Student: The target is a plasmid stabilization system protein from Cytophagales: MQYHFEVKEEAADEISDAFTWYEGQKEGLGVEFVNLLEGYFNRITENPLLYPIGSGEERVAVLKRFPYKVVYGIEKETIVVYAVFHTSRNPEDLER

The starting antibody Fv, with heavy (HC) and light (LC) chains each numbered sequentially: VH: EVQLQQSGPELVKPGASVKISCKASGYTDTNDYENWMKQSPEKSLEWIGEIDLEDGETTDNQKFKAKATLTVDKSSSTAYMQLKSLTSEDSAVYYCARGAFLYWGQGTSVTVSS VL: DIVLTQSPASLAVSLGQRATISCRASESNGFLIQKTLQWYQQKPGQPPKVLIYAASIRVSGVPARFSGSGSGTDFSLNIHPVEEDDIAMYFCQQLRLGSNTFGGGTKLEIK

Structure prediction before any mutation:
């Protein structure tokens, strides 16, 4: 089955924020992050059921190298990326 | 300072195999990918494939799947590419790269001649 | 795979003038293509050298006369003013884990 692929605006913003943060740590590290993330998107597109269900019908891919996860689901014939966020943040700043 | 040092030039006969090394110094993070590229005279670069420096998992360009085998030795921070069943079409300069292609080796010239 | 088409294949420019090299991607992956589009300079006998990454970010140490721009499927490298040291091949590249591709290259010469 061919799936359309969509990244929600909030997830796109999270990717941009992560890119900027990693570039602040080391020149080119943001590109490494986005390059790896693109690989996960390609694998999800090829097999949307590859990664386990995290909550409800949402699926979660945990990235190698970077402490981030991709939260996505399948809406009819569309794969939708809902979030790309840090797997572990300061508990005082986050509720996750 | 990150440096990638490739093994020296190879002059070989058709049908032979070669193994090119790429050793990193000033770069100890195995949390990266190493990429390999081919550049024939007067041609653009072609991506051969990549290898995850942590677990050795590879992703290959289909064009090169039967030609090239990528491996890594984490303990020495050295990656390898073996080219087999060489023909004159394989004569080229081969490059390794890391850090999202920000760091390149100096290139290894492979010349296949009878 | 994303096909990158560069134009022109060769370009002759007078010293001090502007050189513009175009790179067009066969498809847009939205925001990611812009963050993974890189520009290279390659002089004879040397490995490629990254000039610009993320379409518009200059690598540290690269002269300010090099600039990158573009979005969607259309990207450009500008060199202004062109200097003699800029005689080289220039390539664009789209970085994608498992599917990296390069443009065909543009040779820059001085008139």
């Amino acid at each position: 089955m061919q799936y359309h692929f969509e990244v929600k605006e909030e997830a796109a913003d999270e990717i941009s924020d992560a890119f900027t943060w990693y570039e602040g740590q080391k020149e080119g590290l943001g590109v490494e992050f986005v390059n790896l993330l693109e690989g996960y998107f390609n694998r999800i597109t090829e097999n949307p059921l590859l990664y386990p269900i995290g909550s409800g019908e949402e699926r979660v891919a945990v990235l190698k190298r970077f402490p981030y996860k991709v939260v996505y689901g399948i809406e009819k014939e569309t794969i939708v990326v809902y979030a790309v966020f840090h797997t572990s943040r300061n508990p005082e700043d986050l509720e996750r | 300072e990150v440096q990638l040092q490739q093994s020296g030039p190879e002059l070989v006969k058709p049908g032979a195999s070669v193994k090119i090394s790429c050793k990193a110094s000033g770069y100890t993070d195995t949390n990266d990918y190493e990429n390999w590229m081919k550049q024939s005279p007067e041609k653009s670069l072609e991506w051969i494939g990549e290898i995850d420096l942590e677990d050795g998992e590879t992703t290959d360009n289909q064009k090169f799947k039967a030609k090239a085998t990528l491996t890594v030795d984490k303990s020495s921070s050295t990656a390898y590419m073996q080219l087999k069943s060489l023909t004159s079409e394989d004569s080229a300069v081969y490059y390794c790269a890391r850090g999202a292609f920000l760091y390149w080796g100096q290139g290894t010239s492979v010349t296949v001649s009878s | 795979d994303i096909v990158l088409t560069q134009s022109p294949a060769s370009l002759a420019v007078s010293l001090g003038q502007r050189a513009t090299i175009s790179c067009r991607a066969s498809e847009s992956n939205g925001f990611l293509i812009q963050k993974t589009l890189q520009w290279y300079q390659q002089k004879p006998g040397q490995p490629p050298k990254v000039l610009i990454y993320a379409a518009s970010i200059r690598v540290s140490g690269v002269p300010a006369r090099f600039s990158g721009s573009g979005s969607g499927t259309d990207f450009s490298l500008n060199i202004h003013p062109v200097e003699e040291d800029d005689i080289a091949m220039y390539f664009c590249q789209q970085l994608r884990l498992g599917s990296n591709t390069f443009g065909g290259g543009t040779k820059l010469e001085i008139k």

All structures and binding outcomes here are computed predictions, not measurements.

HC Gly99 in CDR-H3 grazes target Glu32, and LC Gln38 in CDR-L1 grazes target Val31. Judge the variant with HC p.Gly99Met and LC p.Gln38Glu: does predicted binding drop?

Tutor: Yes, sharply. No reliable pose emerges, so contacts cannot explain why.

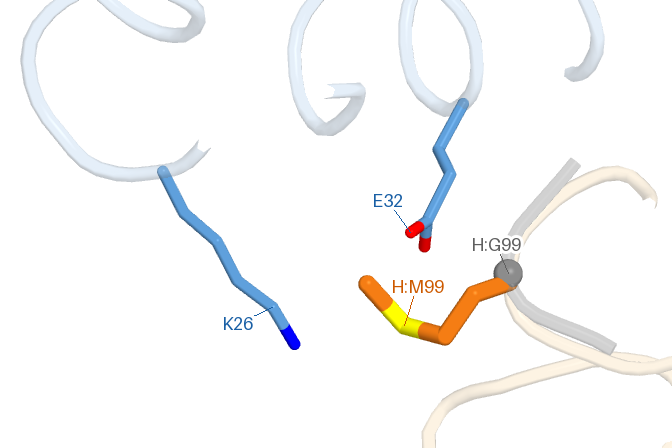
HC p.Gly99Met overlaid on the earlier pose near target Lys26 and Glu32, with the old side chain gray, the new orange and target residues blue. Here and below, any dashes link polar atoms that lie close in one sampled model; the text goes by what most predictions agree on, which may be fewer bonds.

Student: LC Phe31 in CDR-L1 rests against target Val7, Ala12 and Ile15. LC Arg96 in CDR-L3 bonds to target Asn35 and salt-bridges Glu38. Do LC p.Phe31Asp, LC p.Arg96Pro and HC p.Gly99Glu make a better predicted binder?

Tutor: No, a far worse one, without a dependable pose. Charge on a hydrophobic patch, a constrained loop or crowding at HC 99 could each contribute.

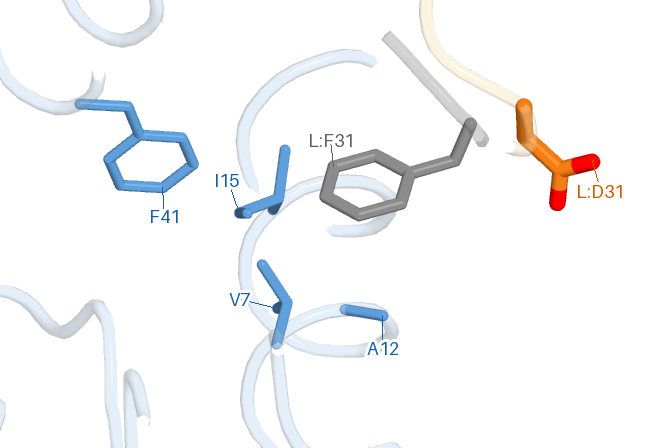
LC p.Phe31Asp overlaid on the earlier pose, with target Val7, Ala12, Ile15 and Phe41.

Student: HC Asp32 in CDR-H1 salt-bridges target Arg65 but lies near Glu32. Would HC p.Asp32Asn be a predicted gain or loss?

Tutor: Neither, so the starting design remains the current lead. Asparagine only brushes target Arg65; losing an attraction and a repulsion together may cancel out.

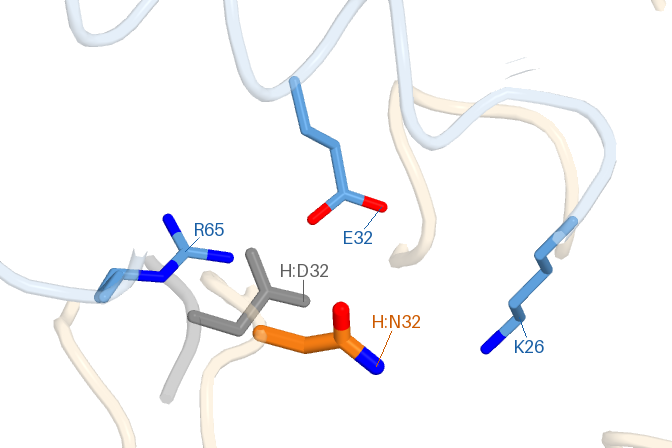
HC p.Asp32Asn with target Lys26, Glu32 and Arg65.

Student: HC Asn31 hydrogen-bonds to target Arg65, LC Leu32 contacts target Val34, Glu38 and Phe41, and LC framework Tyr53 hydrogen-bonds to target Glu23. With HC p.Asn31Asp, LC p.Leu32Val and LC p.Tyr53Lys, is the Fv expected to bind less or more avidly?

Tutor: Less avidly, and its pose is uncertain. Losing the tyrosine ring, which lies against target Glu23, Glu27 and Val31, is one possible cause.

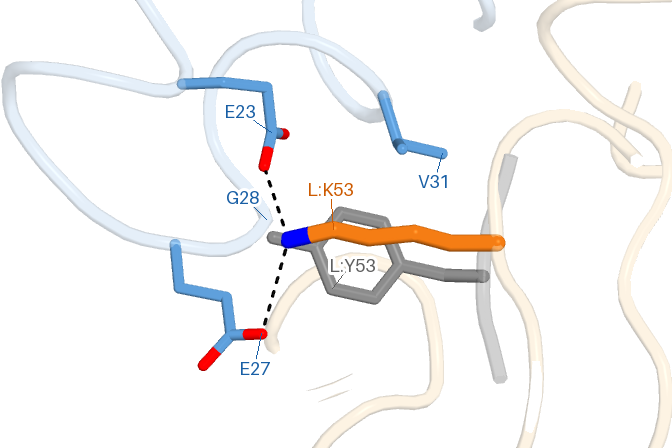
LC p.Tyr53Lys with target Glu23, Glu27, Gly28 and Val31.

Student: HC Leu53 in CDR-H2 has no lasting target contact, and LC Val59 in CDR-L2 skims target Glu27. Do HC p.Leu53Pro and LC p.Val59Phe weaken or strengthen modelled binding?

Tutor: They strengthen it, and both enter the current lead. LC Phe59 lies against target Glu27, while HC Pro53 stays off the target and HC Asp32 loses its salt bridge. The ring's broader surface may help, though proline could also be shaping its loop.

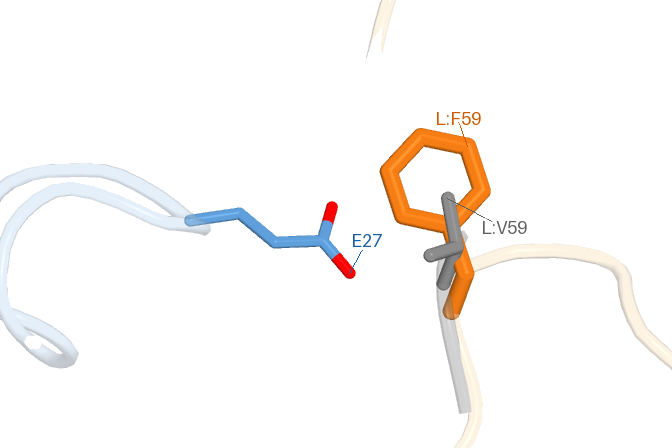
LC p.Val59Phe with target Glu27.

Student: Judge HC p.Gly99Ser with LC p.Tyr53Phe, replacing the glycine beside target Glu32 and the tyrosine bonded to target Glu23: does predicted binding drop?

Tutor: Yes, it drops. LC Phe53 keeps the ring contacts but loses the hydrogen bond, suggesting the hydroxyl matters. HC Ser99 still only grazes target Glu32, but may disturb a loop that needs glycine.

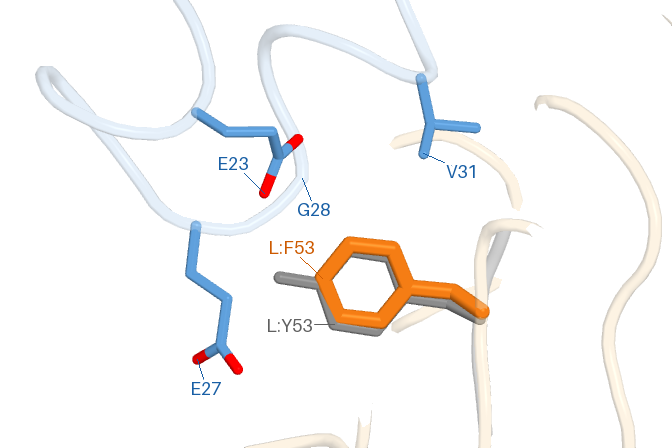
LC p.Tyr53Phe with target Glu23, Glu27, Gly28 and Val31.

Student: LC Phe31 now contacts target Phe5, Glu38 and Phe41. Target Glu27 meets LC Phe59 and hydrogen-bonds to LC Ser60. Do LC p.Phe31Tyr, p.Phe59Arg and p.Ser60Pro make a better predicted binder?

Tutor: No, a worse one. LC Arg59 salt-bridges target Glu27, but LC Pro60, lacking both hydroxyl and backbone NH, loses the hydrogen bonds. LC Tyr31 merely brushes target Val7 and Phe41. These losses probably outweigh the new bridge.

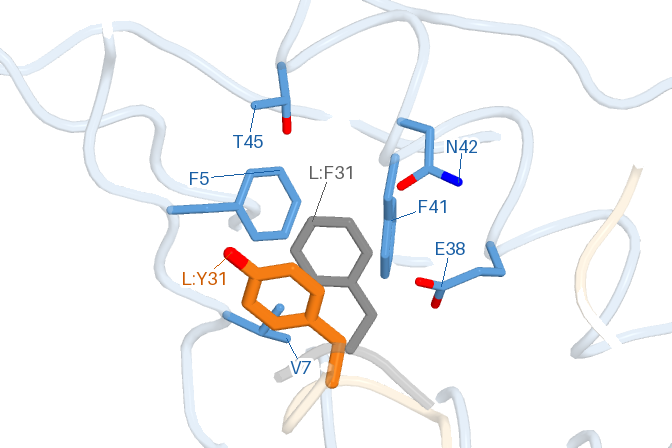
LC p.Phe31Tyr with target Phe5, Val7, Glu38 and Phe41.

Student: In CDR-H1, the HC Thr30 backbone bonds to target Arg65. Would HC p.Thr30Ile, plus LC p.Phe31Leu beside target Phe41, be a computed gain or loss?

Tutor: Neither, and they are not kept. HC Ile30 loses steady contact, while LC Leu31 settles against target Val7. That backbone bond seems dispensable, and leucine may be hydrophobic enough for this patch.

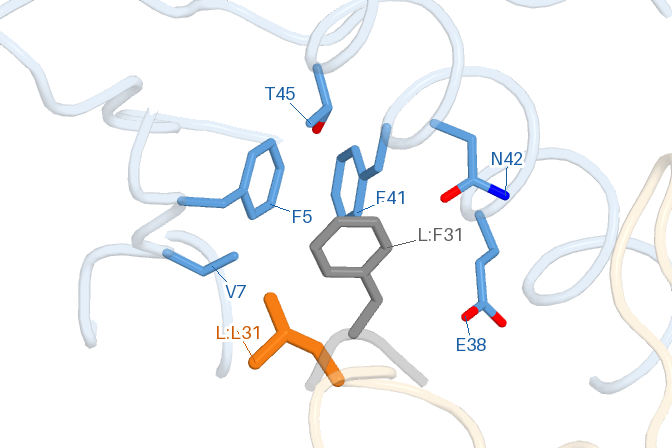
LC p.Phe31Leu with target Phe5, Val7, Glu38 and Phe41.

Student: LC Arg96 still bonds to target Asn35 and pairs with Glu38. Is the LC p.Arg96Tyr variant predicted to bind less or more avidly than the current lead?

Tutor: More avidly, and it is carried forward. The tyrosine hardly reaches target Glu38, so its own contacts do not explain the gain. Neighbouring loops may seat better: HC Tyr33 now meets target Leu36, HC Ala100 target Glu32, and LC Tyr53 target Gly28.

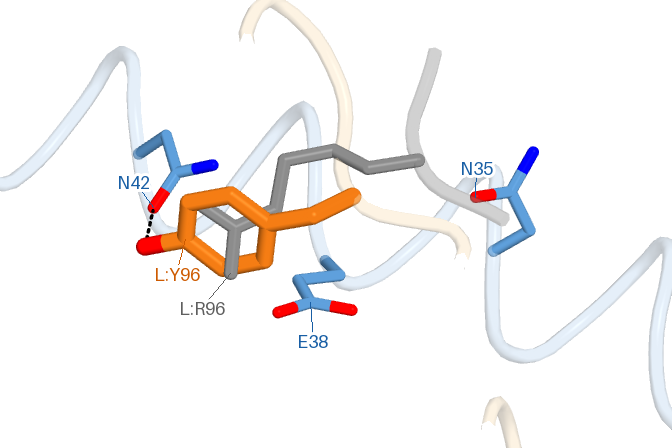
LC p.Arg96Tyr with target Asn35, Glu38 and Asn42.

Student: HC Asp32 sits near the like-charged target Glu32, and HC Leu102 in CDR-H3 touches target Gly28. Do HC p.Asp32Tyr and p.Leu102Phe weaken or strengthen predicted binding?

Tutor: They weaken it. HC Tyr32 contacts target Lys26 and Glu32, and HC Phe102 covers target Glu27 and Gly28. The added packing leaves the decline unexplained.

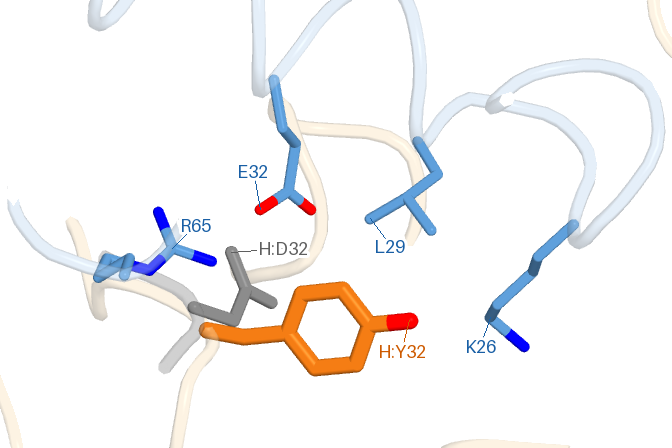
HC p.Asp32Tyr with target Lys26, Leu29, Glu32 and Arg65.

Student: LC Gln34 in CDR-L1 has no stable target contact, and LC Leu95 in CDR-L3 leans on target Asn35. Judge LC p.Gln34Leu and p.Leu95Lys with HC p.Leu102Phe: does modelled binding drop?

Tutor: No, it climbs, and all three join the current lead. LC Lys95 hydrogen-bonds to the target Asn35 backbone and contacts Glu38, whose backbone now bonds to that of LC Gly98. HC Phe102 again covers target Glu27 and Gly28; LC Leu34 remains unengaged. A long, positive hydrogen-bond donor plausibly suits this acidic helix, though its effect is not isolated.

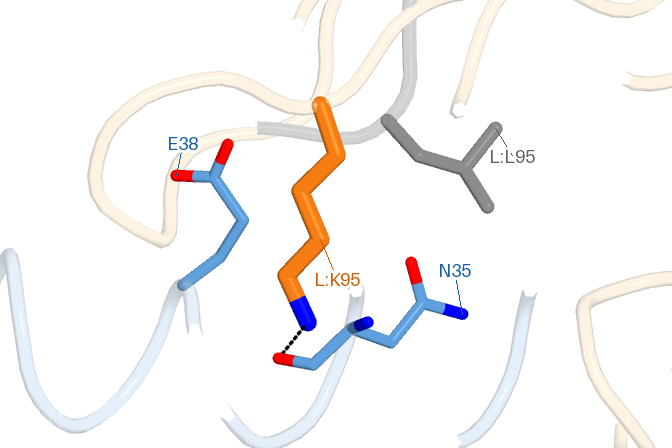
LC p.Leu95Lys with target Asn35 and Glu38, the old binder overlaid on the new pose.

Student: HC Ala100 touches target Val31, LC Phe59 target Glu27, and LC Lys95 target Asn35 and Glu38. Do HC p.Ala100Tyr, LC p.Phe59Arg and LC p.Lys95Ala make a better predicted binder?

Tutor: No, a worse one. HC Tyr100 adds contact with target Asn35, but LC Arg59 and Ala95 scarcely reach their partners. Losing the ring packing and lysine's hydrogen bond may be responsible.

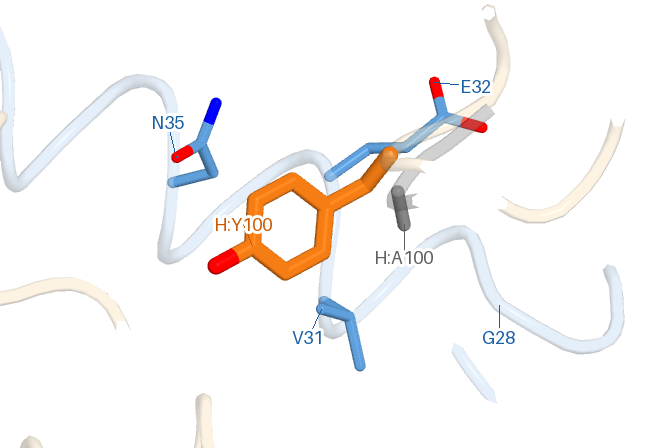
HC p.Ala100Tyr with target Gly28, Val31, Glu32 and Asn35.

Student: HC Thr30, LC Lys95 and LC Gly98 hydrogen-bond to target Arg65, Asn35 and Glu38, respectively. Would HC p.Thr30Leu with LC p.Lys95Met and p.Gly98Ser be a predicted gain or loss?

Tutor: A loss. Those bonds disappear and the pose shifts, with LC Met95 just skimming target Val31 and Asn35. Methionine is long but lacks the amine, so length alone seems insufficient, although the other replacements may share the blame.

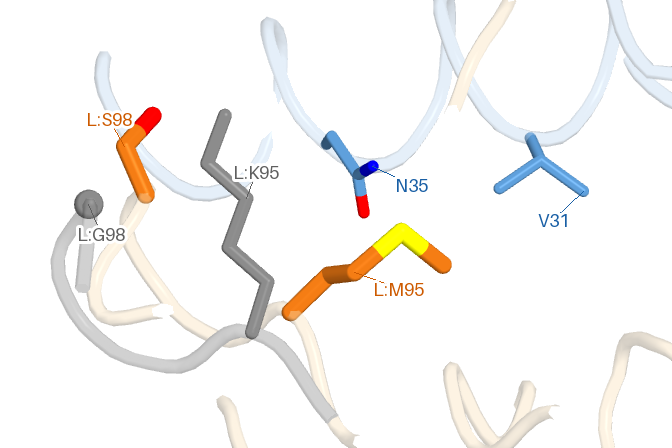
LC p.Lys95Met and p.Gly98Ser with target Val31 and Asn35, the old binder overlaid on the new pose.

Student: HC Asp29 in CDR-H1 salt-bridges target Lys26 and lies near Glu32. Is the HC p.Asp29Phe variant expected to bind less or more avidly?

Tutor: About equally, so the current lead stands. Phenylalanine makes no lasting contact. Relieved repulsion and rearranged contacts, including a restored bridge from HC Asp32 to target Arg65, may offset the lost pairings.

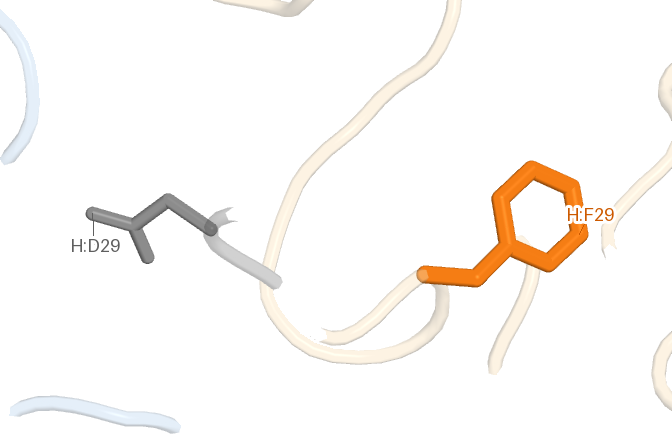
HC p.Asp29Phe, the old binder overlaid on the new pose.

Student: LC Phe31 now contacts target Ala12 and Ile15, LC Leu32 target Phe41, and LC Lys95 target Asn35 and Glu38. Do LC p.Phe31Tyr, p.Leu32Gly and p.Lys95Phe weaken or strengthen predicted binding?

Tutor: They weaken it. LC Tyr31 meets target Phe5 and Phe41 and hydrogen-bonds to Glu38, but LC Gly32 loses contact, and LC Phe95 touches target Asn35 without bonding. LC Gly98 also loses its bond to the target Glu38 backbone. These losses likely outweigh what tyrosine adds.

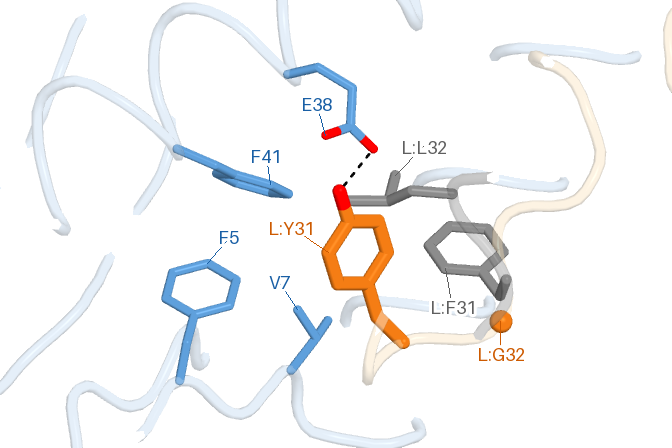
LC p.Phe31Tyr and p.Leu32Gly with target Phe5, Val7, Glu38 and Phe41, the old binder overlaid on the new pose.

Student: Which design is best overall?

Tutor: The one carrying HC p.Leu53Pro and p.Leu102Phe with LC p.Gln34Leu, p.Val59Phe, p.Leu95Lys and p.Arg96Tyr, predicted to bind far better than the start: VH: EVQLQQSGPELVKPGASVKISCKASGYTDTNDYENWMKQSPEKSLEWIGEIDPEDGETTDNQKFKAKATLTVDKSSSTAYMQLKSLTSEDSAVYYCARGAFFYWGQGTSVTVSS VL: DIVLTQSPASLAVSLGQRATISCRASESNGFLILKTLQWYQQKPGQPPKVLIYAASIRFSGVPARFSGSGSGTDFSLNIHPVEEDDIAMYFCQQKYLGSNTFGGGTKLEIK

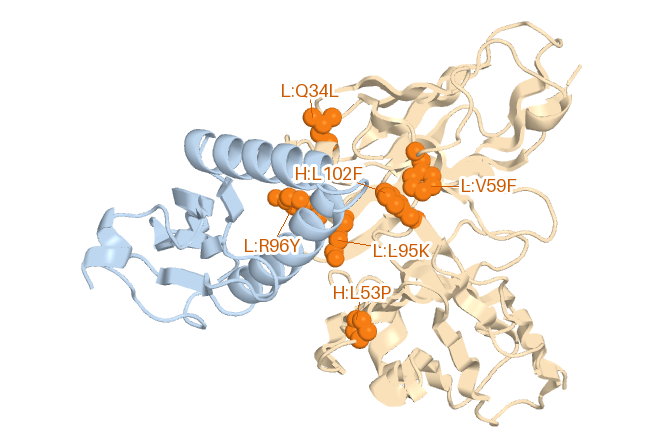
The final complex, with the target pale blue, the binder pale orange and side chains that differ from the start as orange spheres.

Student: What does this target want from a binder?

Tutor: The predictions favor hydrogen bonds to target Asn35 and Glu38 from LC Lys95 and Gly98, with tyrosine over arginine at LC 96. Around target Glu23, Glu27 and Gly28, they favor rings and hydroxyls: LC Tyr53, Phe59 and Ser60, with HC Phe102 alongside. Hydrophobic LC Phe31, Leu32 and Leu97 cover target Phe5, Ala12, Ile15 and Phe41. Acidic HC Asp52, Asp55 and Glu57, never varied, pair with target Lys64.

Variants that replace HC Gly99 or LC Tyr53, trade LC Lys95 for a nonpolar residue, or put arginine at LC 59 all fare worse in the predictions. Those replacements always come with others, so avoiding each is a precaution; LC p.Arg96Tyr is the only predicted gain traced to a single replacement.